The surface we are looking at belongs to a GIY-YIG nuclease family protein from Actinomadura. It consists of an exposed strand edge near the N-terminus and, beside it, a largely hydrophobic helix face. Our 70-residue minibinder began with its third strand paired along that edge and its first helix lying against that face.

The target sequence: MNLDETVNVSVRFSWELMGEVILDHKGSLAFPRMQFPWDGGGVYRITGRRPIETTSAYDRRSRWFFYIGQSRDIPARLNKYRNPGPNQATNIRVNEALRAELRQGTRISLSVAREMRIKVGKEWRDLDTGSTIQRTLAESAALMQAYATEDLGDVDILNKGLDDSVDREFKDAPWP

The starting binder: MRITFAAGSRYDGRLARFARRFLRALAKLLGVPFEEALRLYFDADPDADDDEFSVNVGPLTPEEAERLRR

Predicted structure:
């Protein structure tokens, strides 16, 4: 049995810059408005560029950070970061981190991928943004790319981990 | 630079965790029940566009590889 075959798999994102994430006059997060026809599904990328004087190799604070996620409804997801509930630890952490960054002069932008494609072999096919499995595939690809395409000292990835509920969905999903 | 991960690895790094979820999601998408020992081989390309992610998945039997390429 020959077990030395490999297959190349590519994921392509149609990244669209939505605008800057800022603090409003009340000190609250303000995300760009996304006022176009869209069901809200896809992958989002929050990118920060820190002022050089606030970076430190000694303190392990890089020039750039990423926070990457997926949602069936990205506008609604971002609103939870803007207005976290008192028991929503992840949303509170992201809210506090982004606000602290903005106060330090970090420029933060939001990009979304509403279209994502995968190639295995020779044909591209669209990923279904309505599918949790397929959004998770794209999200994990984006996270690996972010981690692998820059030196470890050049980028901070703010994500702590992936949601374990996705693993349960994989175990219970029927095979096609 | 070549980065290698196995889907069933108990390595606790974030990168290994992302790779595991990628392979599990890929298996579900393609209807191919991958072995937990499958690996990603990621070659960093400093000239790569940020809109495309590419990895090599293996080792596979010829039958598995043909099925994936369809």
């Amino acid at each position: 049995m020959n077990l030395d075959e490999t297959v190349n798999v590519s994921v392509r994102f149609s990244w669209e810059l939505m605008g800057e994430v800022i603090l409003d006059h009340k000190g609250s997060l303000a995300f760009p408005r996304m006022q176009f026809p869209w069901d809200g599904g896809g992958v989002y990328r929050i990118t920060g560029r820190r002022p050089i004087e606030t970076t430190s190799a000694y303190d392990r604070r890089s020039r750039w950070f990423f926070y990457i996620g997926q949602s069936r409804d990205i506008p609604a997801r971002l609103n939870k970061y803007r207005n976290p509930g008192p028991n929503q630890a992840t949303n509170i952490r992201v809210n506090e981190a982004l606000r602290a960054e903005l106060r330090q002069g970090t420029r933060i932008s939001l990009s979304v991928a509403r279209e994502m494609r995968i190639k295995v072999g020779k044909e591209w096919r669209d990923l279904d943004t309505g599918s949790t499995i397929q959004r998770t595939l794209a999200e994990s690809a984006a996270l690996m790319q972010a981690y692998a395409t820059e030196d470890l000292g050049d980028v901070d990835i703010l994500n702590k981990g992936l949601d374990d509920s996705v693993d349960r969905e994989f175990k219970d999903a029927p095979w096609p | 630079m070549r980065i290698t991960f196995a889907a069933g690895s108990r390595y606790d790094g974030r990168l290994a965790r992302f790779a595991r979820r990628f392979l599990r999601a890929l298996a579900k998408l393609l209807g191919v029940p991958f072995e937990e020992a499958l690996r990603l081989y990621f070659d960093a390309d400093p000239d790569a566009d940020d809109d495309e992610f590419s990895v090599n998945v293996g080792p596979l039997t010829p039958e598995e590889a043909e099925r994936l390429r369809r």

All structures and binding effects here were computed, and none is an experimental result. Each trial edited the best design so far, which we will call the baseline.

## Trial 1: R21D + V57A

The binder's Arg21, in the first helix, formed a salt bridge with target Asp167 and touched Leu162 and Asp163. Its Val57, in the third strand, rested against target Val9. The pair brought a large predicted loss. Asp21 lost the bridge, and Ala57 kept its backbone pairing but no longer reached Val9. Either charge reversal near an acidic patch or poorer packing could be responsible.

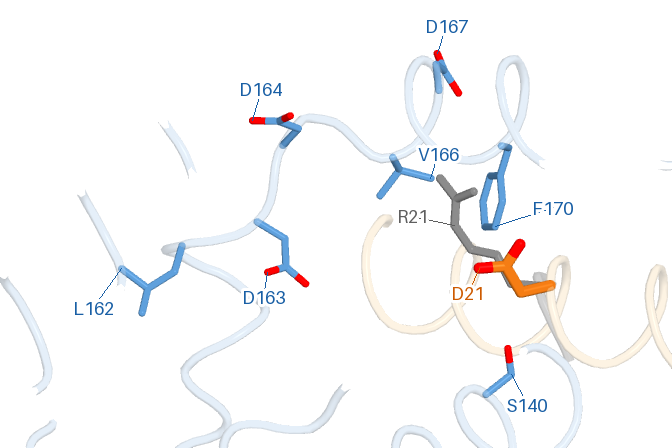
R21D, with the old side chain gray, the new one orange, and target residues including Leu162, Asp163 and Asp167 blue. Throughout, dashed lines are the polar contacts of just the one model drawn; the text counts only contacts that most of the models share.

## Trial 2: F42D + N56I

In the binder's sheet, Phe42 lay against target Ala148, and Asn56 hydrogen-bonded to target Asn8. Predicted affinity fell. Asp42 found no lasting partner, while Ile56 touched target Thr6 without the hydrogen bond. Both losses plausibly mattered, though we cannot separate them here.

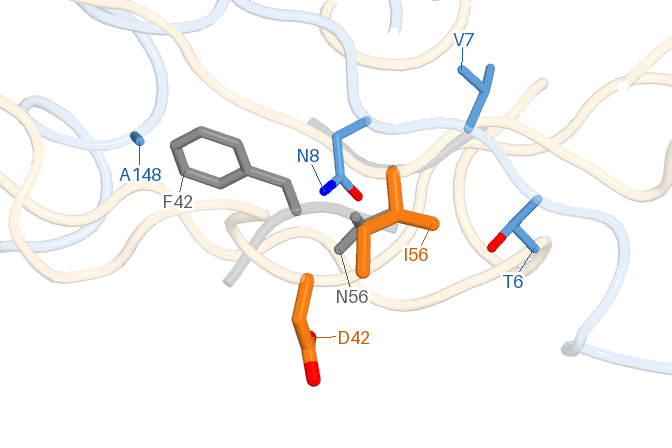
F42D + N56I, with target Thr6, Val7, Asn8 and Ala148.

## Trial 3: L68P

Leu68, in the binder's C-terminal loop, touched target Val7. Proline came out ahead in the prediction and entered the baseline. It made no lasting target contact itself, but binder Ile3 now reached target Ala148, and the first helix engaged target Ser140. Proline restricts the backbone and may have helped indirectly; since other contacts disappeared, the explanation remains uncertain.

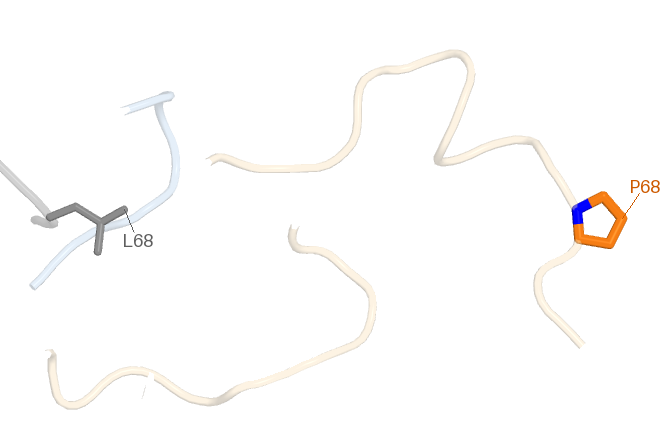
L68P, with the old binder laid onto the new pose and no target residue close enough to draw.

## Trial 4: Y41F

Tyr41, in the binder's second strand, leaned on target Thr6. Removing just its hydroxyl made predicted affinity fall sharply. Phe41 met target Val7 and Val9 instead, the binder shifted, and its Arg21 lost the bridge to target Asp167. Perhaps the more hydrophobic ring favored a position that suited the rest of the interface poorly.

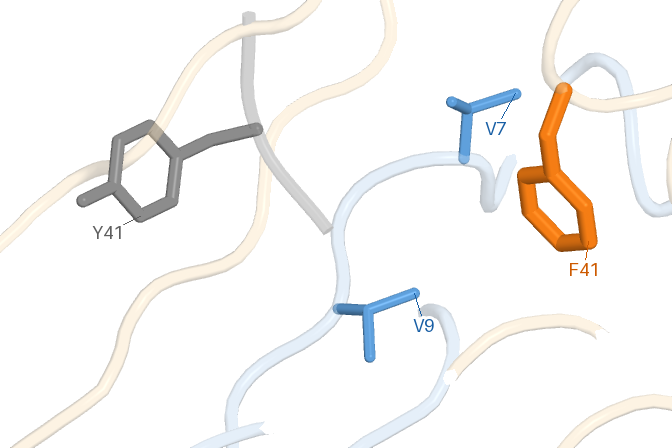
Y41F beside target Val7 and Val9, with the old binder laid onto the new pose.

## Trial 5: N56K

The binder's Asn56 touched target Thr6 and hydrogen-bonded to Asn8. The lysine variant was expected to be a weaker binder. Like isoleucine earlier, it contacted Thr6 but lacked the bond to Asn8, suggesting that a short amide suits this spot.

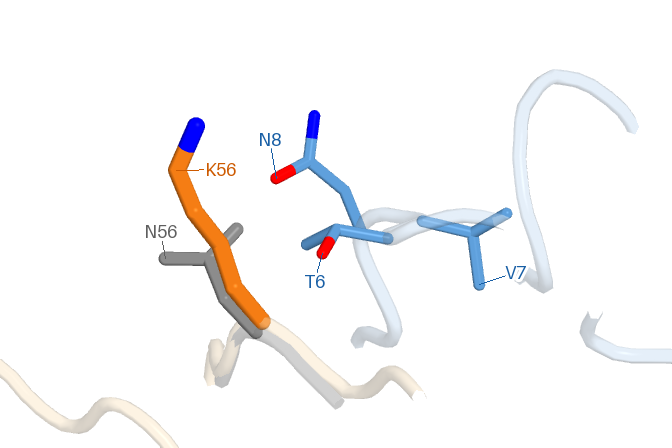
N56K, with target Thr6, Val7 and Asn8.

## Trial 6: D51F + G58Y

Asp51, in a binder loop, paired its backbone with target Phe13, while the third strand's Gly58 only grazed target Glu5 and Thr6. This design came out far behind in the prediction. Neither new ring held a contact, the Phe13 bond vanished, and the binder moved. Bulk at either end of the strand may have disturbed the pairing.

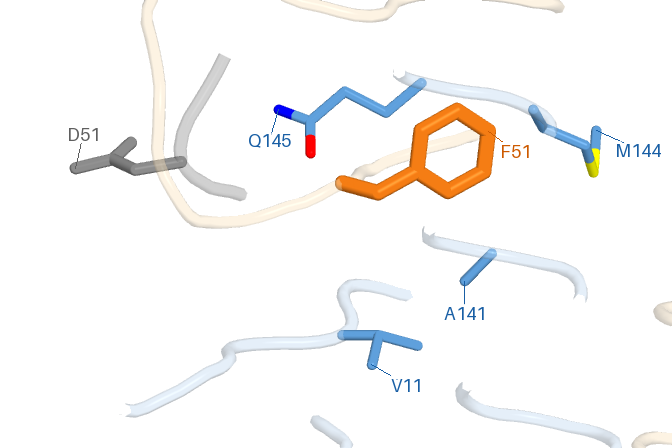
D51F with target Val11, Ala141, Met144 and Gln145, the old binder laid onto the new pose.

## Trial 7: F22L + L38V

Phe22, in the binder's first helix, sat against target Leu137, Ala141 and Met144; Leu38, in its second strand, touched target Leu3. The result was a predicted loss. Leu22 no longer reached Leu137, and Val38 scarcely met Leu3. One or both smaller side chains probably filled the space less well.

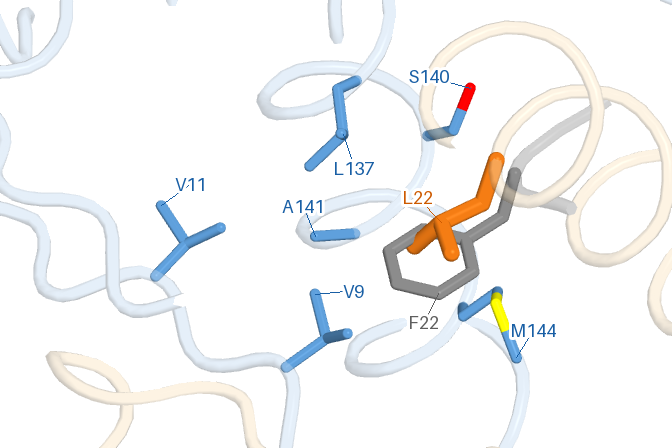
F22L among target residues including Leu137, Ser140, Ala141 and Met144.

## Trial 8: A19L

Ala19, in the binder's first helix, just brushed target Met144. With leucine, predicted affinity fell. Leu19 did settle against Met144, but binder Leu40 lost its own contact there, so the extra bulk may have displaced existing packing.

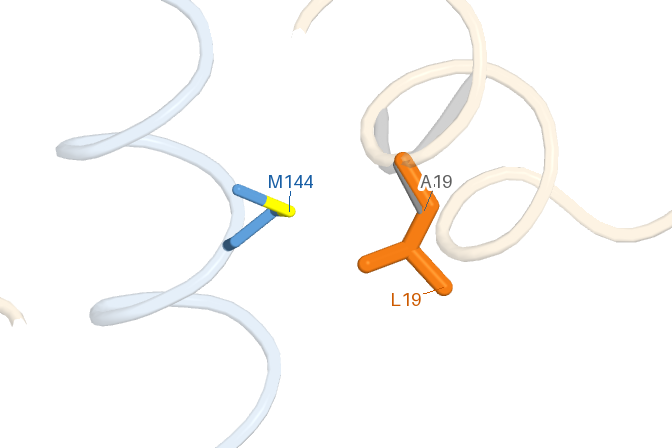
A19L beside target Met144.

## Trial 9: F18A + S54H

The binder's helical Phe18 touched target Leu143 and Leu162, and Ser54, in its third strand, hydrogen-bonded to target Ser10. Predicted affinity rose, and both edits joined L68P in the baseline. Ala18 met target Tyr147, His54 kept the Ser10 bond, and binder Ala19 now rested on target Met144. A smaller side chain may have let the helix settle closer, but neither edit was tested alone.

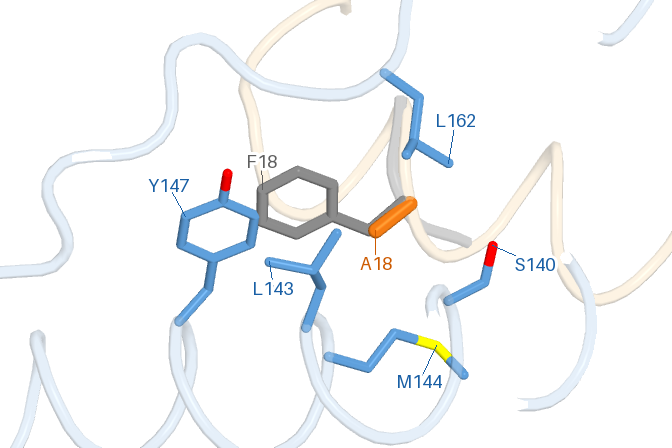
F18A, with target residues including Leu143, Met144, Tyr147 and Leu162.

## Trial 10: L40N

Leu40 reached from the binder's second strand to target Met144. Asparagine produced a large predicted loss. It only skimmed target Leu3, and binder Ala44 left target Ala148. Though similar in size to leucine, a polar amide probably suits this hydrophobic patch badly.

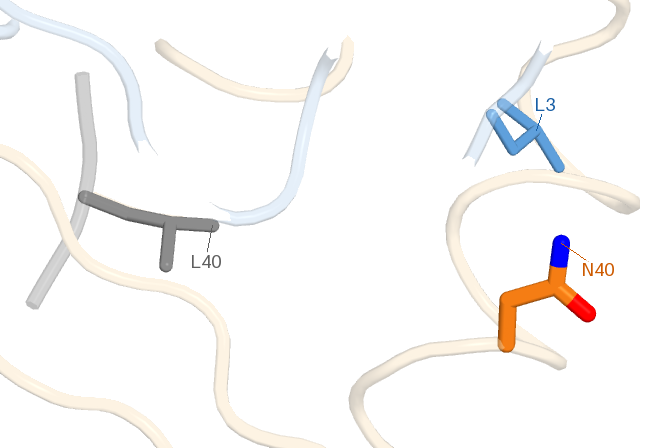
L40N near target Leu3, with the old binder laid onto the new pose.

## Trial 11: A25V

Ala25, in the binder's first helix, contacted target Leu137. Valine left predicted affinity about the same and was not kept. It additionally reached target Ile133 and Phe170, so there seemed to be room, but the added contacts brought no clear benefit.

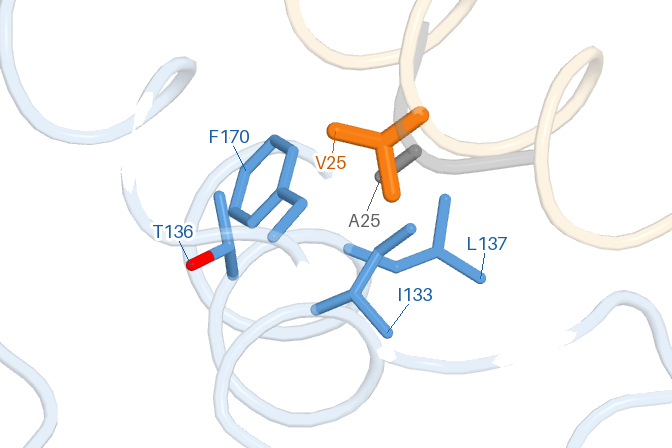
A25V, with target Ile133, Thr136, Leu137 and Phe170.

## Trial 12: L38S + D50Q

The binder's Leu38 touched target Leu3, and its loop residue Asp50 formed a salt bridge with target Arg45. The pair came out roughly level in the prediction, and the baseline stood. Both contacts disappeared, although Gln50 retained a backbone hydrogen bond to target Trp15. The two original side chains apparently contributed little.

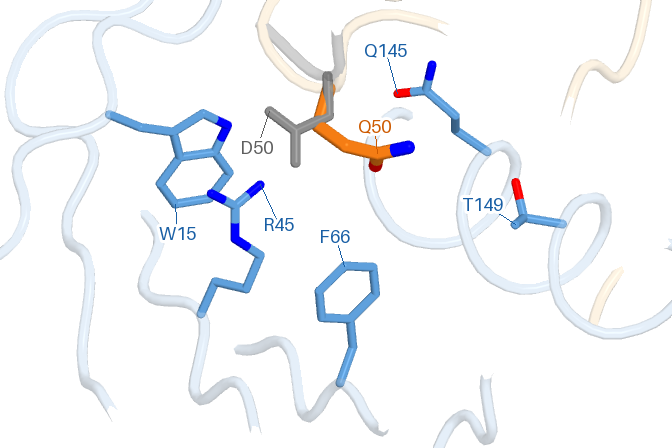
D50Q, with target residues including Trp15, Arg45 and Gln145.

## Trial 13: F42N

By now the binder's Phe42 covered both target Met144 and Ala148. The asparagine variant was expected to be a much weaker binder. Asn42 held neither contact, the pose changed, and binder Leu40 also left Met144. Together with the earlier aspartate, this suggests that position 42 needs hydrophobic bulk.

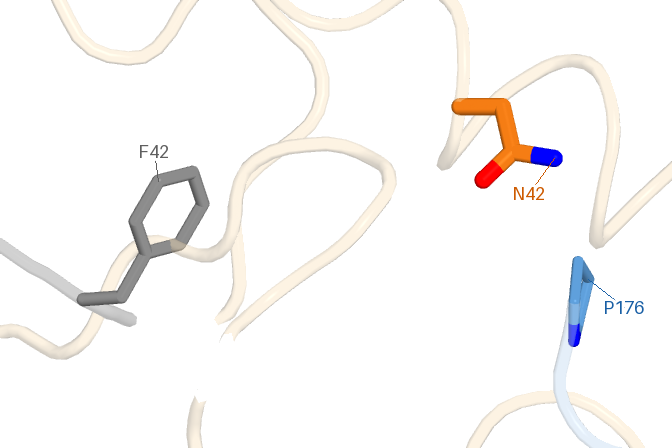
F42N with target Pro176, the old binder laid onto the new pose.

## Trial 14: L26F + L40Y

The binder's helical Leu26 touched target Leu137, and its Leu40 touched target Met144. Predicted affinity fell steeply. Phe26 turned to target Val9, Ile118 and Val120, and Tyr40 to target Leu3. The rings may have fitted the original sites poorly; tyrosine, like asparagine before it, gave up Met144, though either edit could have contributed.

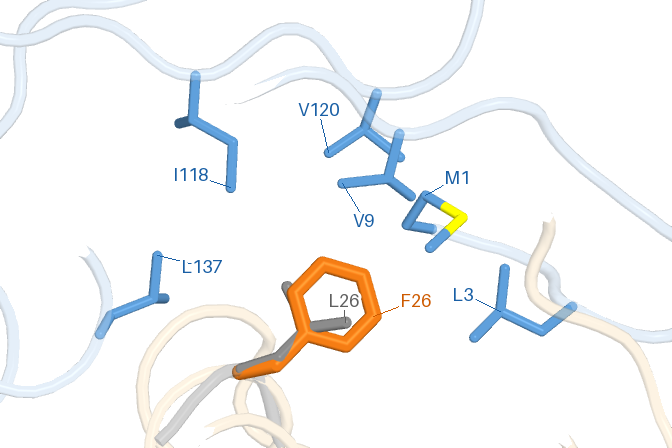
L26F, with target residues including Val9, Ile118, Val120 and Leu137.

## Trial 15: E35P + L38V

Glu35, in a binder loop, had no regular target partner, while binder Leu38 touched target Leu3. The variant came out behind in the prediction. Both new residues contacted Leu3, so the contacts do not explain the loss.

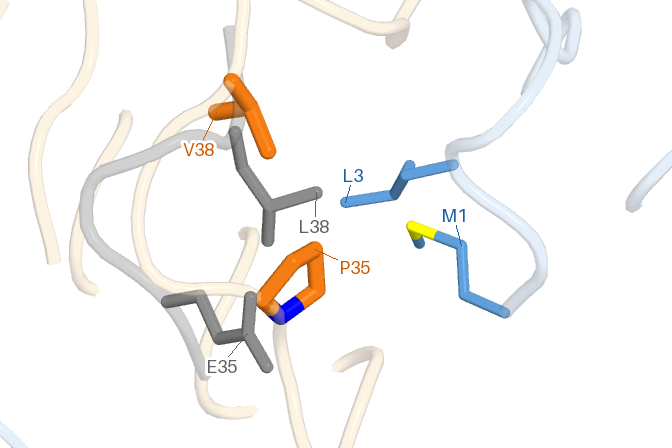
E35P + L38V, with target Met1 and Leu3.

## Trial 16: E35D

This edit shortened the binder's unengaged Glu35 while preserving its charge. Predicted affinity hardly moved, and the baseline stayed. Aspartate also made no persistent contact, which probably explains the indifference.

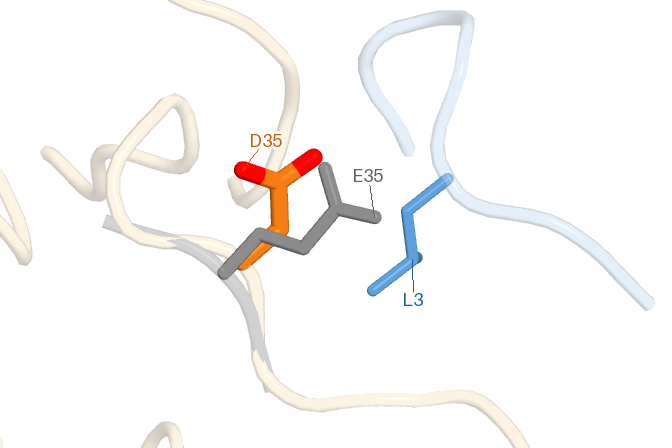
E35D, with target Leu3.

## Trial 17: V57L

The binder's Val57 paired its backbone with target Val7 and rested its side chain on Val9. Leucine gave a predicted loss. Both contacts survived, so they offer no explanation, although valine's greater preference for strands might.

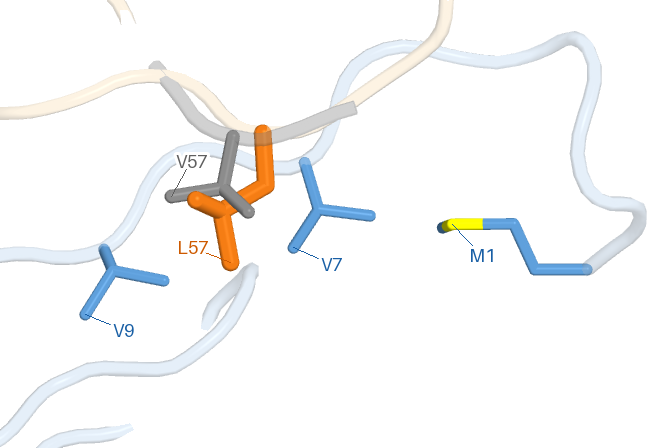
V57L, with target Met1, Val7 and Val9.

## The resulting design and its lessons

The best design carried F18A + S54H + L68P and was expected to be a much stronger binder than the start.

Its sequence: MRITFAAGSRYDGRLARAARRFLRALAKLLGVPFEEALRLYFDADPDADDDEFHVNVGPLTPEEAERPRR

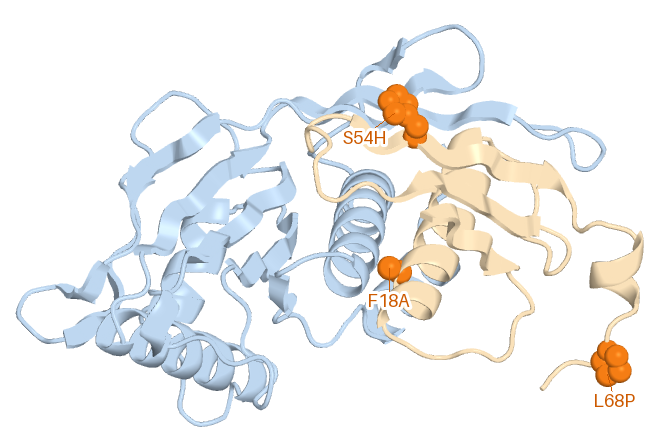
The whole final complex, with the target pale blue, the binder pale orange, and side chains that differ from the start as orange spheres.

So what does this target want? Along its strand edge, the predictions favor unbroken backbone pairing, with binder positions 51, 53, 55 and 57 facing target Phe13, Val11, Val9 and Val7. They prefer valine at 57 and asparagine at 56, where the amide can bond to target Asn8.

On the helix face, they favor well-fitted hydrophobic side chains around target Leu137, Met144 and Ala148. The clearest cases are binder Leu40 and Phe42, while support for its Phe22 and Leu26 comes from paired edits. The binder's helix did best with alanine at 19 and, alongside His54, at 18. At the margins, the favored binder keeps Tyr41, has proline at 68, and offers Arg21 to target Asp167.

The predictions argue against polar replacements at binder positions 40 and 42 and extra bulk at 19. More tentatively, they discourage an acid at 21 and new aromatic rings at 26, 40, 51 or 58. Above all, they favor preserving the strand pairing and the packing around target Met144 over simply adding contacts.